The target is a NIPSNAP domain-containing protein from Actinomycetes.

Target sequence: MLAELRTYTLTADGREPMLRQFEEVSRPIFADIGIVVHGPWLRSLKKGEVFVYVAEFDSPDDRDAKWAAFREHPDWVQAQAREAASGSPGPIAAMETVELSR

Starting nanobody, numbered sequentially along the chain: QVQLVESGGGLVQPGGSLRLSCAASGFTFSGFIMTWVRQAPGKGPEWIATIFLDGSADYDDSTKGRFTISRDNAKNTLYLQMTSLKPEDTALYYCAKLPNFAQDPKDINFAYRGPGTQVTVSS

Predicted structure:
């Protein structure tokens, strides 16, 4: 079993858009593909608010395949196209992924 | 219209240096995470580096210590300073605007990239 701790530093106004996108777009895709996700959680830090979740995978190959499927998922592609058409900055200022294992 | 235009490529000897530039227009440059990607003939795209809104950066291990990503928000310009160039660095280099809801720095969308600038490292 392999997990990823995924951490996103948000822009000042990023909390609501990030939560909305996560619950309305990302989580349904996670369920459709079979990515087990824990969270999300929010944490206040010096640099700003941080959005955190954990994703679980059976193996490195399983992780790579499932993230590839996520990036190609029609609902994900559509969501990105809508944001591109707006031209507005998104809610994410920085990101970090840390691999966790037992 | 989002527009990214790279420049500064060329032919260089092994061990040489180049500074690539990416001029951005059509969006609020300072509000977006920016990245450099390269593609050698017959290979898939290879992520090089990403610079975040606070100026911090992540690098691919193969170029860490030799390449430096930076940005000048006042000039709407992204840079890649390359040193100690090797023949395996030969590729088309392009900048990209990271999608608003990207899951990681390597999540690159071709709709948001420039045409690229060729870097050739050869004796």
């Amino acid at each position: 079993m392999l997990a990823e701790l995924r951490t996103y530093t948000l822009t000042a106004d990023g909390r609501e858009p990030m939560l909305r996108q996560f619950e309305e777009v990302s989580r349904p895709i996670f369920a459709d593909i079979g990515i087990v996700v824990h969270g999300p959680w929010l944490r206040s830090l010096k640099k700003g608010e941080v959005f955190v979740y954990v994703a679980e995978f059976d193996s490195p190959d399983d992780r790579d395949a499932k993230w590839a499927a996520f990036r190609e998922h029609p609902d994900w592609v559509q969501a990105q196209a809508r944001e591109a058409a707006s031209g507005s900055p998104g809610p994410i200022a920085a990101m970090e992924t840390v691999e966790l294992s037992r | 219209q989002v527009q990214l235009v790279e420049s500064g490529g060329g032919l260089v000897q092994p061990g040489g240096s180049l500074r690539l530039s990416c001029a951005a227009s059509g969006f609020t440059f300072s509000g977006f995470i920016m990245t450099w990607v390269r593609q050698a003939p017959g290979k898939g795209p290879e992520w090089i580096a990403t610079i975040f809104l606070d100026g911090s950066a992540d690098y691919d291990d193969s170029t860490k210590g030799r390449f430096t990503i930076s940005r000048d928000n006042a000039k709407n310009t992204l840079y890649l300073q390359m040193t100690s160039l090797k023949p395996e660095d030969t590729a088309l280099y392009y900048c990209a605007k990271l999608p608003n809801f990207a899951q990681d720095p390597k999540d690159i969308n071709f709709a948001y990239r420039g045409p690229g600038t060729q870097v050739t490292v050869s004796s």

All structures are computational predictions, and every outcome is calculated from the predicted interface rather than measured.

Round 1 applies Ile33Thr/Phe52Trp to the starting nanobody, the initial reference, and the modelled interface deteriorates sharply. In CDR1, Ile33 rests against target Ile92, whereas the smaller, polar threonine has no steady partner. In CDR2, Trp52 keeps the phenylalanine's contacts with target Ala94 and Met95 and adds Ile92 and Ala93. Binder Asn100 loses its hydrogen bond to the target Gly90 backbone. Broader contact at position 52 is thus not enough.

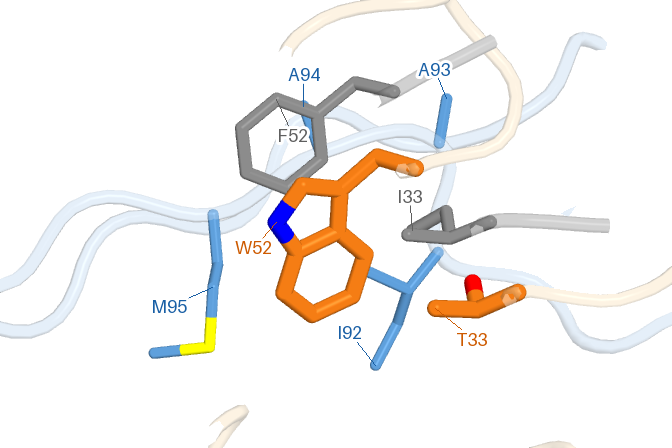
Ile33Thr/Phe52Trp beside target Ile92 to Met95, with old side chains in gray, new ones in orange and target residues in blue. Each close-up shows one of several predicted models, with close polar atoms joined by dashes; the discussion ignores those that don't recur across predictions.

In round 2, Phe52Ile/Leu53Tyr is expected to reduce affinity greatly. In the reference, Phe52 covers target Ala94 and Met95, while Leu53 lies against target Ala93 and forms a backbone-to-backbone hydrogen bond with it. The variant cannot be placed reliably on the target, so a poorer fit to this strand is only an inference.

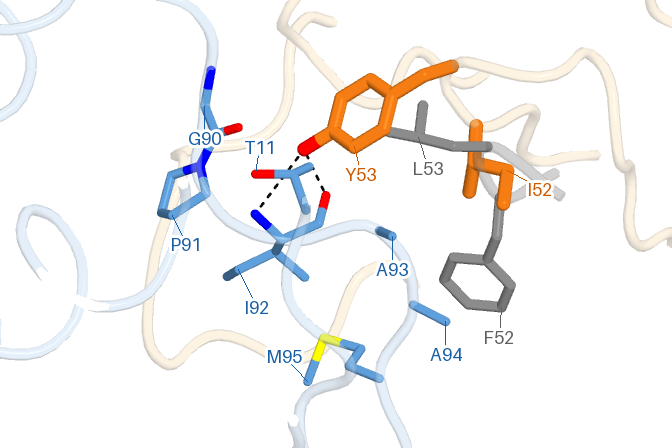
Phe52Ile/Leu53Tyr with target Thr11 and Gly90 to Met95.

Round 3 tests Phe32Thr/Ile33Asp, and the modelled interface deteriorates severely. The original side chains contact target Ser88 and Pro89 (Phe32) and Ile92 (Ile33). No dependable binding orientation emerges for the variant, plausibly because polar and charged groups suit the nonpolar proline and isoleucine poorly.

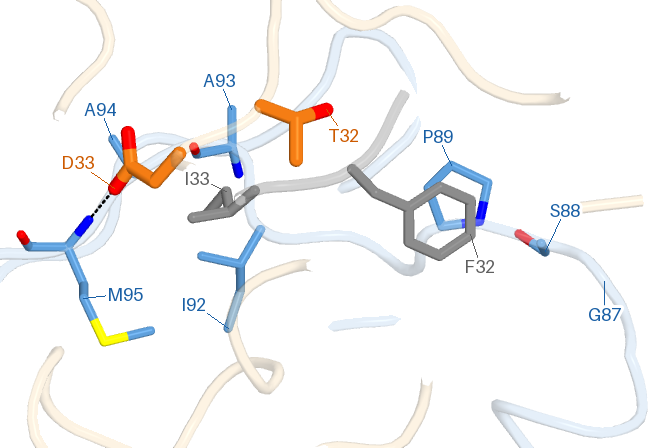
Phe32Thr/Ile33Asp with target Gly87 to Pro89 and Ile92 to Met95.

Gly31Asp/Phe52Asn, in round 4, is expected to reduce affinity. Asp31 meets target Pro89, which glycine only grazes. Asn52 stays against target Ala94 but exchanges packing on Met95 for a hydrogen bond to its backbone. In CDR3, Asn100 loses its bonds to target Glu83, Ser88 and Gly90. New polar links from binder Asn100, Asp104 and Asp107 to target Ile92, Arg71 and Trp76, respectively, apparently do not compensate.

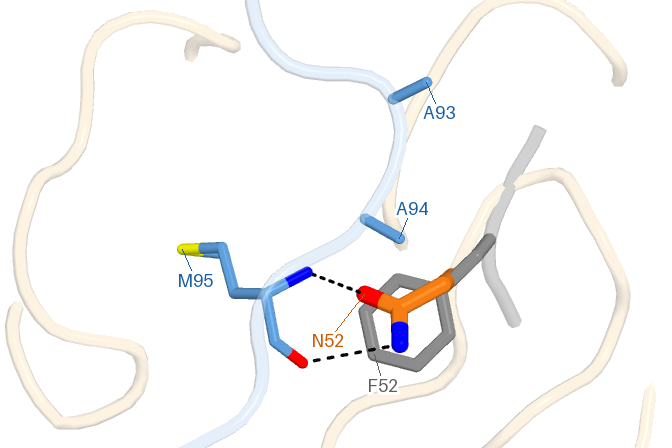
Phe52Asn beside target Ala93, Ala94 and Met95.

With Ile33Leu/Asn109Asp in round 5, the modelled interface improves, and the variant becomes the reference. Position 33 remains hydrophobic but shifts its contact from target Ile92 to Ala93, and binder Phe101 gains packing against target Met18. Position 109 has no steady partner before or after. The added nonpolar contact may help, although neither substitution can be credited separately.

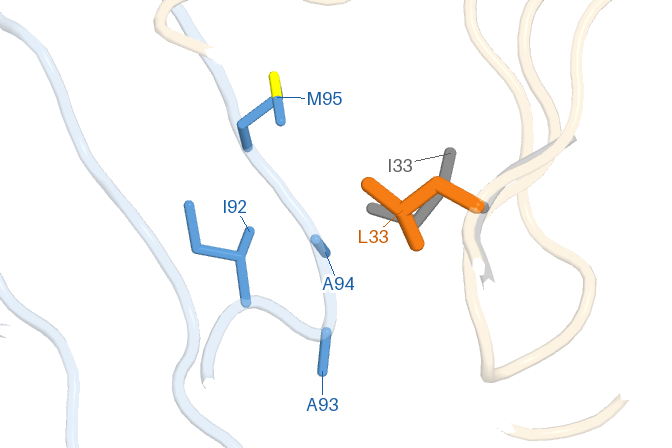
Ile33Leu beside target Ile92 to Met95.

Round 6 introduces Phe27Asp/Tyr112Gly, which is expected to enhance affinity and is carried forward. Phe27 and Tyr112 only brush target Gly87 and Ala84, respectively, and their replacements make no lasting contact. Elsewhere, binder Asp107 gains a salt bridge with target Arg71, while binder Phe32 loses contact with target Gly87. Contacts at the substituted positions do not explain the gain, which may be indirect.

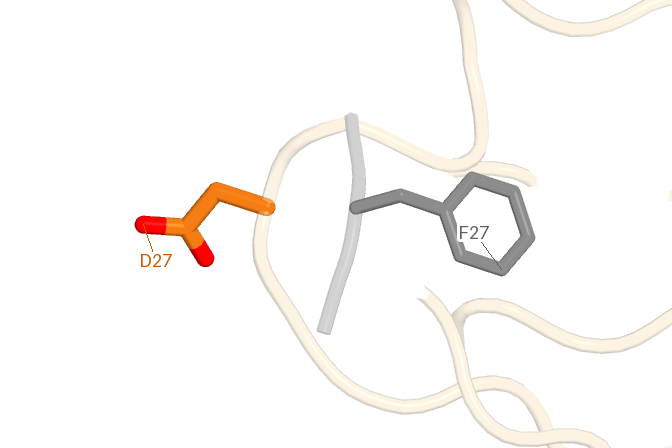
Phe27Asp, with the old binder laid onto the new pose and no target residue near enough to draw.

Thr28Ala/Leu33Ile leaves the modelled interface essentially unchanged in round 7, so the reference stands. In CDR1, alanine contacts target Pro89 as threonine does, suggesting that the hydroxyl matters little. Ile33 reaches target Ile92 as well as Ala93, and binder Leu98 gains contact with target Met95, but binder Phe32 leaves target Ser88. These changes may offset one another.

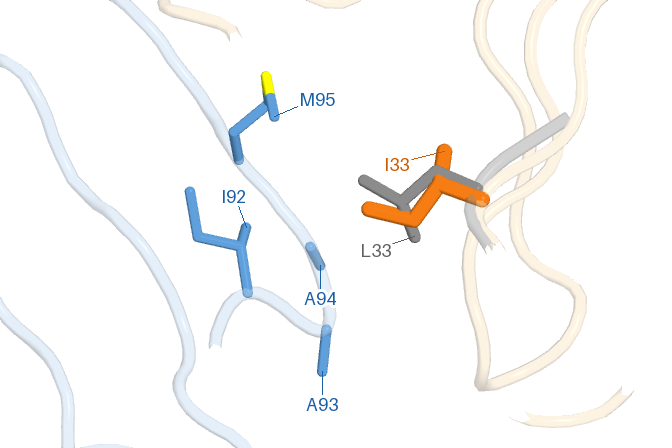
Leu33Ile beside target Ile92 to Met95.

In round 8, Leu33Ile/Gln103Ile improves the modelled interface and gives a new reference. Ile33 again spans target Ile92 and Ala93, and binder Leu98 again meets target Met95. In CDR3, Gln103 bonds through its backbone to target Arg6 and Tyr8 and lies against Trp67 and Phe70. Ile103 gives up the Tyr8 bond, keeps the rest and adds packing against target Arg71 and Trp76. A branched hydrophobic side chain plausibly suits this aromatic pocket, though it is not tested alone.

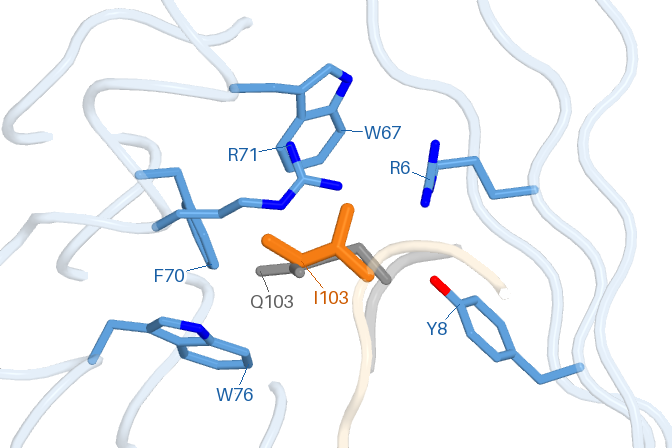
Gln103Ile among target Arg6, Tyr8, Trp67, Phe70, Arg71 and Trp76.

Round 9 combines Leu53Asn/Ile103Gln, with a large expected reduction in affinity. Asn53 preserves leucine's backbone bond and packing with target Ala93. Gln103 forms hydrogen bonds to target Tyr8 and Tyr53 but loses isoleucine's contacts with target Arg71 and Trp76, although binder Phe101 now reaches Trp76. Both substitutions replace a hydrocarbon with an amide, and the cost of stripping water from these groups may exceed the value of the new bonds.

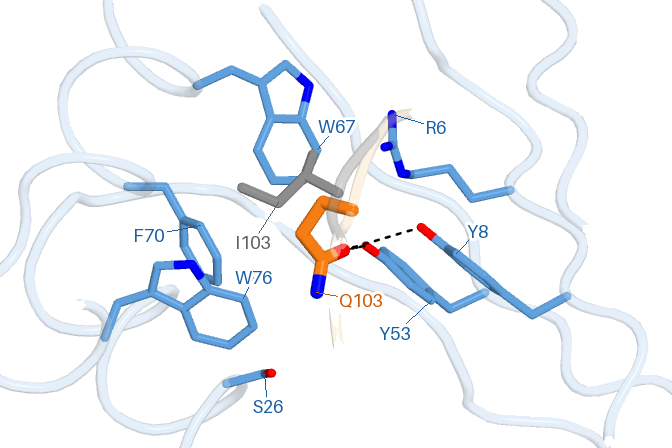
Ile103Gln among target Arg6, Tyr8, Tyr53, Trp67, Phe70 and Trp76.

Predicted affinity holds about level with Phe52Tyr/Asn100Lys in round 10, and the reference is retained. Tyr52 keeps an aromatic ring against target Ala94 and Met95. Asn100 hydrogen-bonds to target Glu83 and the backbones of Ser88 and Gly90. Lysine loses the Gly90 bond but forms a salt bridge with Glu83 and bonds to target Ser86 and Ser88, so one polar network appears to replace another.

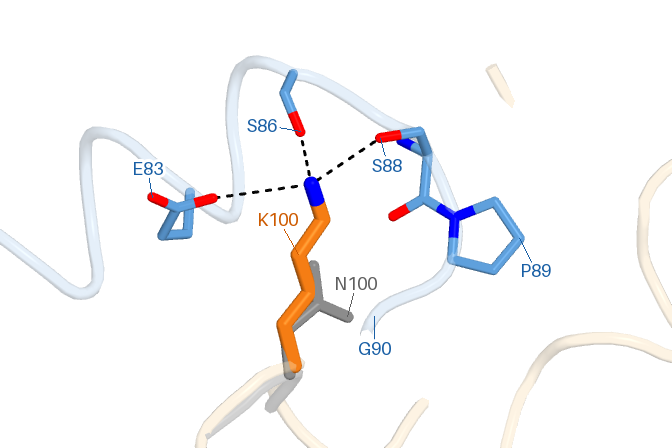
Asn100Lys beside target Glu83, Ser86 and Ser88 to Gly90.

Under Asn100Leu/Pro105Asp, in round 11, the modelled interface deteriorates markedly. Leu100 still lies against target Glu83, Pro89 and Gly90, but its side chain cannot make asparagine's hydrogen bonds. Asp105 keeps proline's contact with target Met95 while putting a charge beside that nonpolar residue, and binder Asp104 loses its salt bridge with target Arg6. Unsatisfied polar groups and a less rigid CDR3 could both contribute.

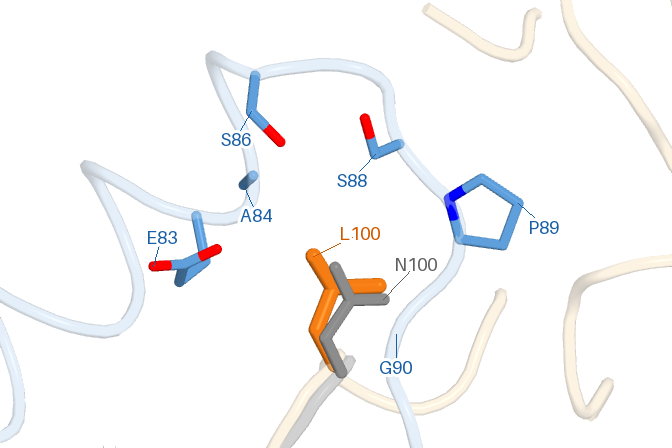
Asn100Leu beside target Glu83, Ala84, Ser86 and Ser88 to Gly90.

Round 12 tests Gly31Tyr/Phe52Gly, which is expected to reduce affinity substantially. Tyr31 makes fuller contact with target Pro89 than glycine does, but binder Thr28 and Phe32 lose their packing on that loop. Without the ring that covers target Ala94 and Met95, Gly52 only skims Ala93 and Ala94. Hydrogen bonds gained by binder Asp58 and Phe101 seem insufficient to replace the lost packing.

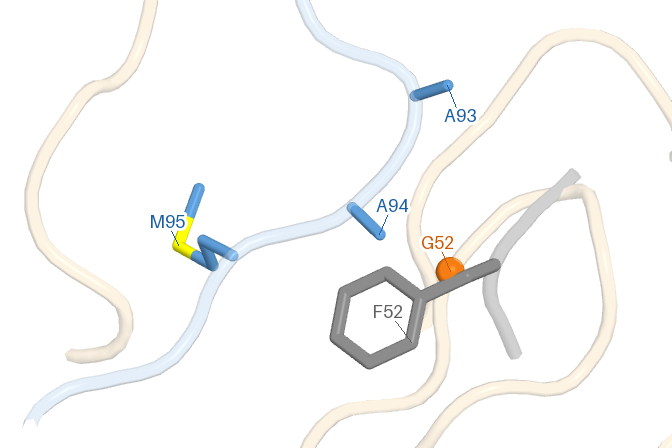
Phe52Gly beside target Ala93, Ala94 and Met95.

Ala102Leu/Asp109Ala follows in round 13, and the modelled interface deteriorates greatly. Ala102 makes only glancing contacts, whereas Leu102 presses against target Met95 and bonds through its backbone to target Tyr8. Position 109 loses a marginal contact with target Ala84. Binder Phe32, Ile33 and Leu98 lose contact with target Ser88, Ala93 and Met95, respectively. The larger leucine may displace its neighbours, but an effect of removing Asp109 cannot be excluded.

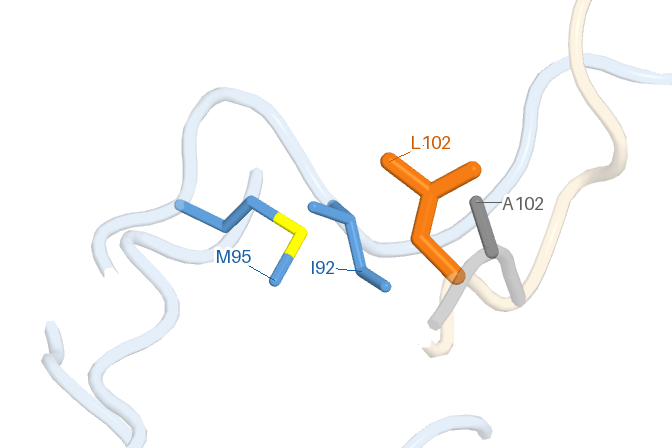
Ala102Leu beside target Ile92 and Met95.

In round 14, Phe32Ser/Asp107Glu is expected to reduce affinity. Serine maintains neither of the ring's contacts with target Ser88 and Pro89, and binder Thr28 and Asn100 also leave Pro89. Glu107 preserves the salt bridge with target Arg71, but binder Asp104 loses its bridge with target Arg6. Either a looser hold on the loop or disturbed charge pairing could be responsible.

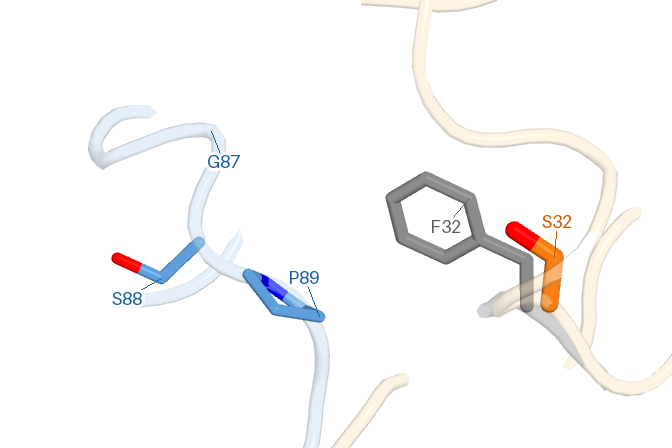
Phe32Ser beside target Gly87, Ser88 and Pro89.

Round 15 brings Gly31Leu/Asp104Leu, and the modelled interface deteriorates. Leu31 turns glycine's faint contact with target Pro89 into packing, while binder Thr28 loses that partner. Asp104 forms salt bridges with target Arg6 and Arg71, which the uncharged leucine merely grazes, and binder Leu98 leaves target Met95. A site flanked by arginines probably prefers an acidic residue.

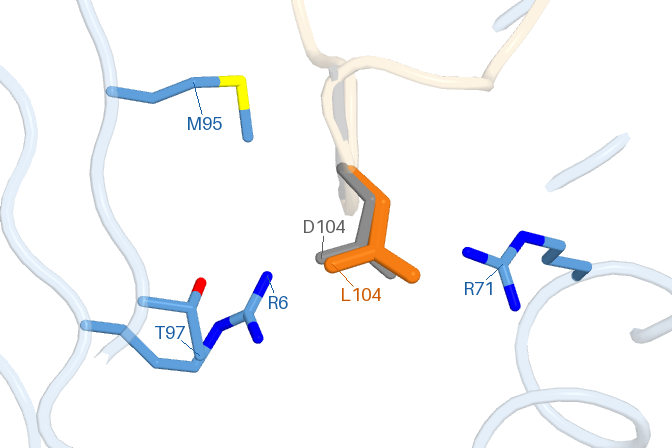
Asp104Leu among target Arg6, Arg71, Met95 and Thr97.

For Ile103Gln/Asp104Phe, in round 16, a reduction in affinity is expected. Gln103 bonds to target Tyr8 and Tyr53 and keeps the aromatic contacts, but loses isoleucine's packing against target Arg71. Phe104 lies against target Arg6 and Trp67 in place of aspartate's salt bridges. As in round 15, a nonpolar residue appears to be a poor exchange for the charge, although the glutamine may share responsibility.

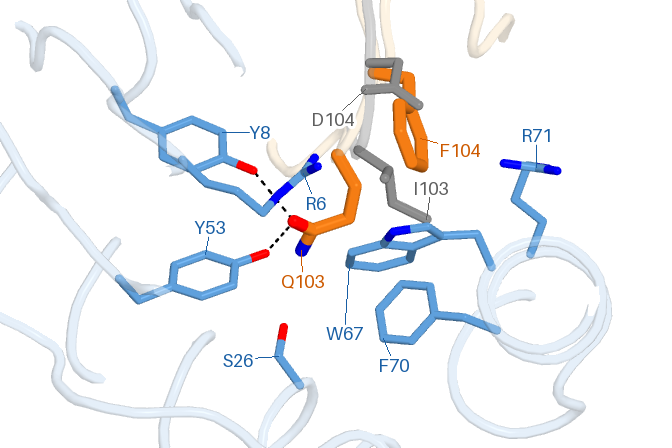
Ile103Gln/Asp104Phe among target Arg6, Tyr8, Tyr53, Trp67, Phe70 and Arg71.

With Phe32Ser/Ile103Leu in round 17, the modelled interface deteriorates. Leu103 retains all of isoleucine's partners and adds a backbone hydrogen bond to target Tyr8. Ser32 again lacks the ring's contacts with target Ser88 and Pro89, and binder Thr28 again leaves Pro89. The resemblance to round 14 suggests that packing on this loop matters, though neither round isolates Phe32Ser.

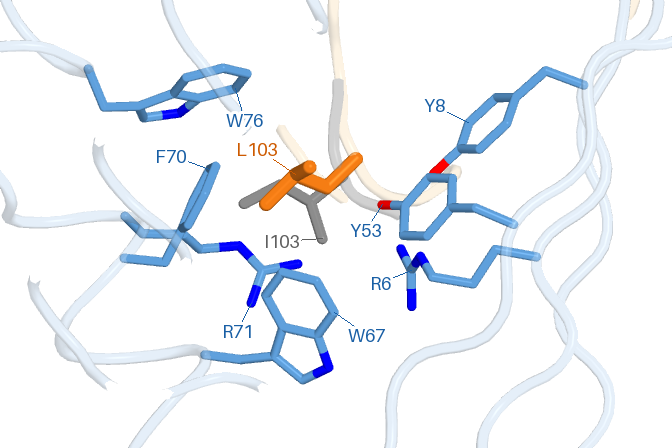
Ile103Leu among target Arg6, Tyr8, Trp67, Phe70, Arg71 and Trp76.

The best design overall is the reference from round 8. It differs from the start by Phe27Asp/Gln103Ile/Asn109Asp/Tyr112Gly, position 33 having returned to isoleucine. Its interface is predicted with confidence, and its expected affinity is far higher than that of the starting nanobody.

Final sequence: QVQLVESGGGLVQPGGSLRLSCAASGDTFSGFIMTWVRQAPGKGPEWIATIFLDGSADYDDSTKGRFTISRDNAKNTLYLQMTSLKPEDTALYYCAKLPNFAIDPKDIDFAGRGPGTQVTVSS

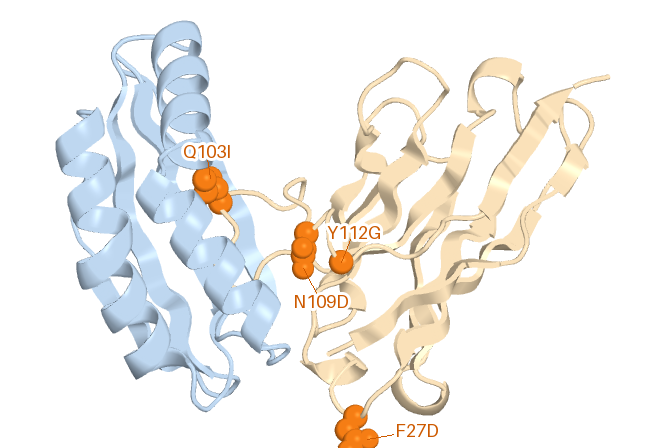
The whole final complex, with the target in pale blue, the binder in pale orange and side chains that differ from the start as orange spheres.

Because all substitutions come in pairs, preferences at single positions remain inferences. Along the target's Ser88 to Met95 loop and strand, the predictions favor hydrophobic coverage from CDR1 and CDR2. This means phenylalanine at binder position 32 against target Ser88 and Pro89, isoleucine or leucine at 33 near target Ile92 and Ala93, and phenylalanine or tyrosine at 52 over target Ala94 and Met95. Leucine at 53 adds packing and a backbone bond to target Ala93.

In CDR3, they favor a hydrogen-bond donor such as asparagine or lysine at 100, facing target Glu83 and the adjoining loop, and isoleucine at 103, in the pocket of target Trp67, Phe70 and Trp76. Acidic residues complement the target's arginines, with binder Asp104 bridging Arg6 and Arg71 and binder Asp107 pairing with Arg71. Binder Phe101, which is never varied, lies against target Met18, Gln21, Glu83 and Pro91, while binder Leu98 and Pro105 contact target Met95. Aromatic rings at binder positions 27 and 112 appear dispensable.

The predictions disfavor variants with small or polar replacements at binder positions 32, 33 and 52, nonpolar residues at 100 and 104, aspartate at 105, or added bulk at 31 and 102. New contacts tend not to help when they come at the expense of existing hydrophobic packing or salt bridges.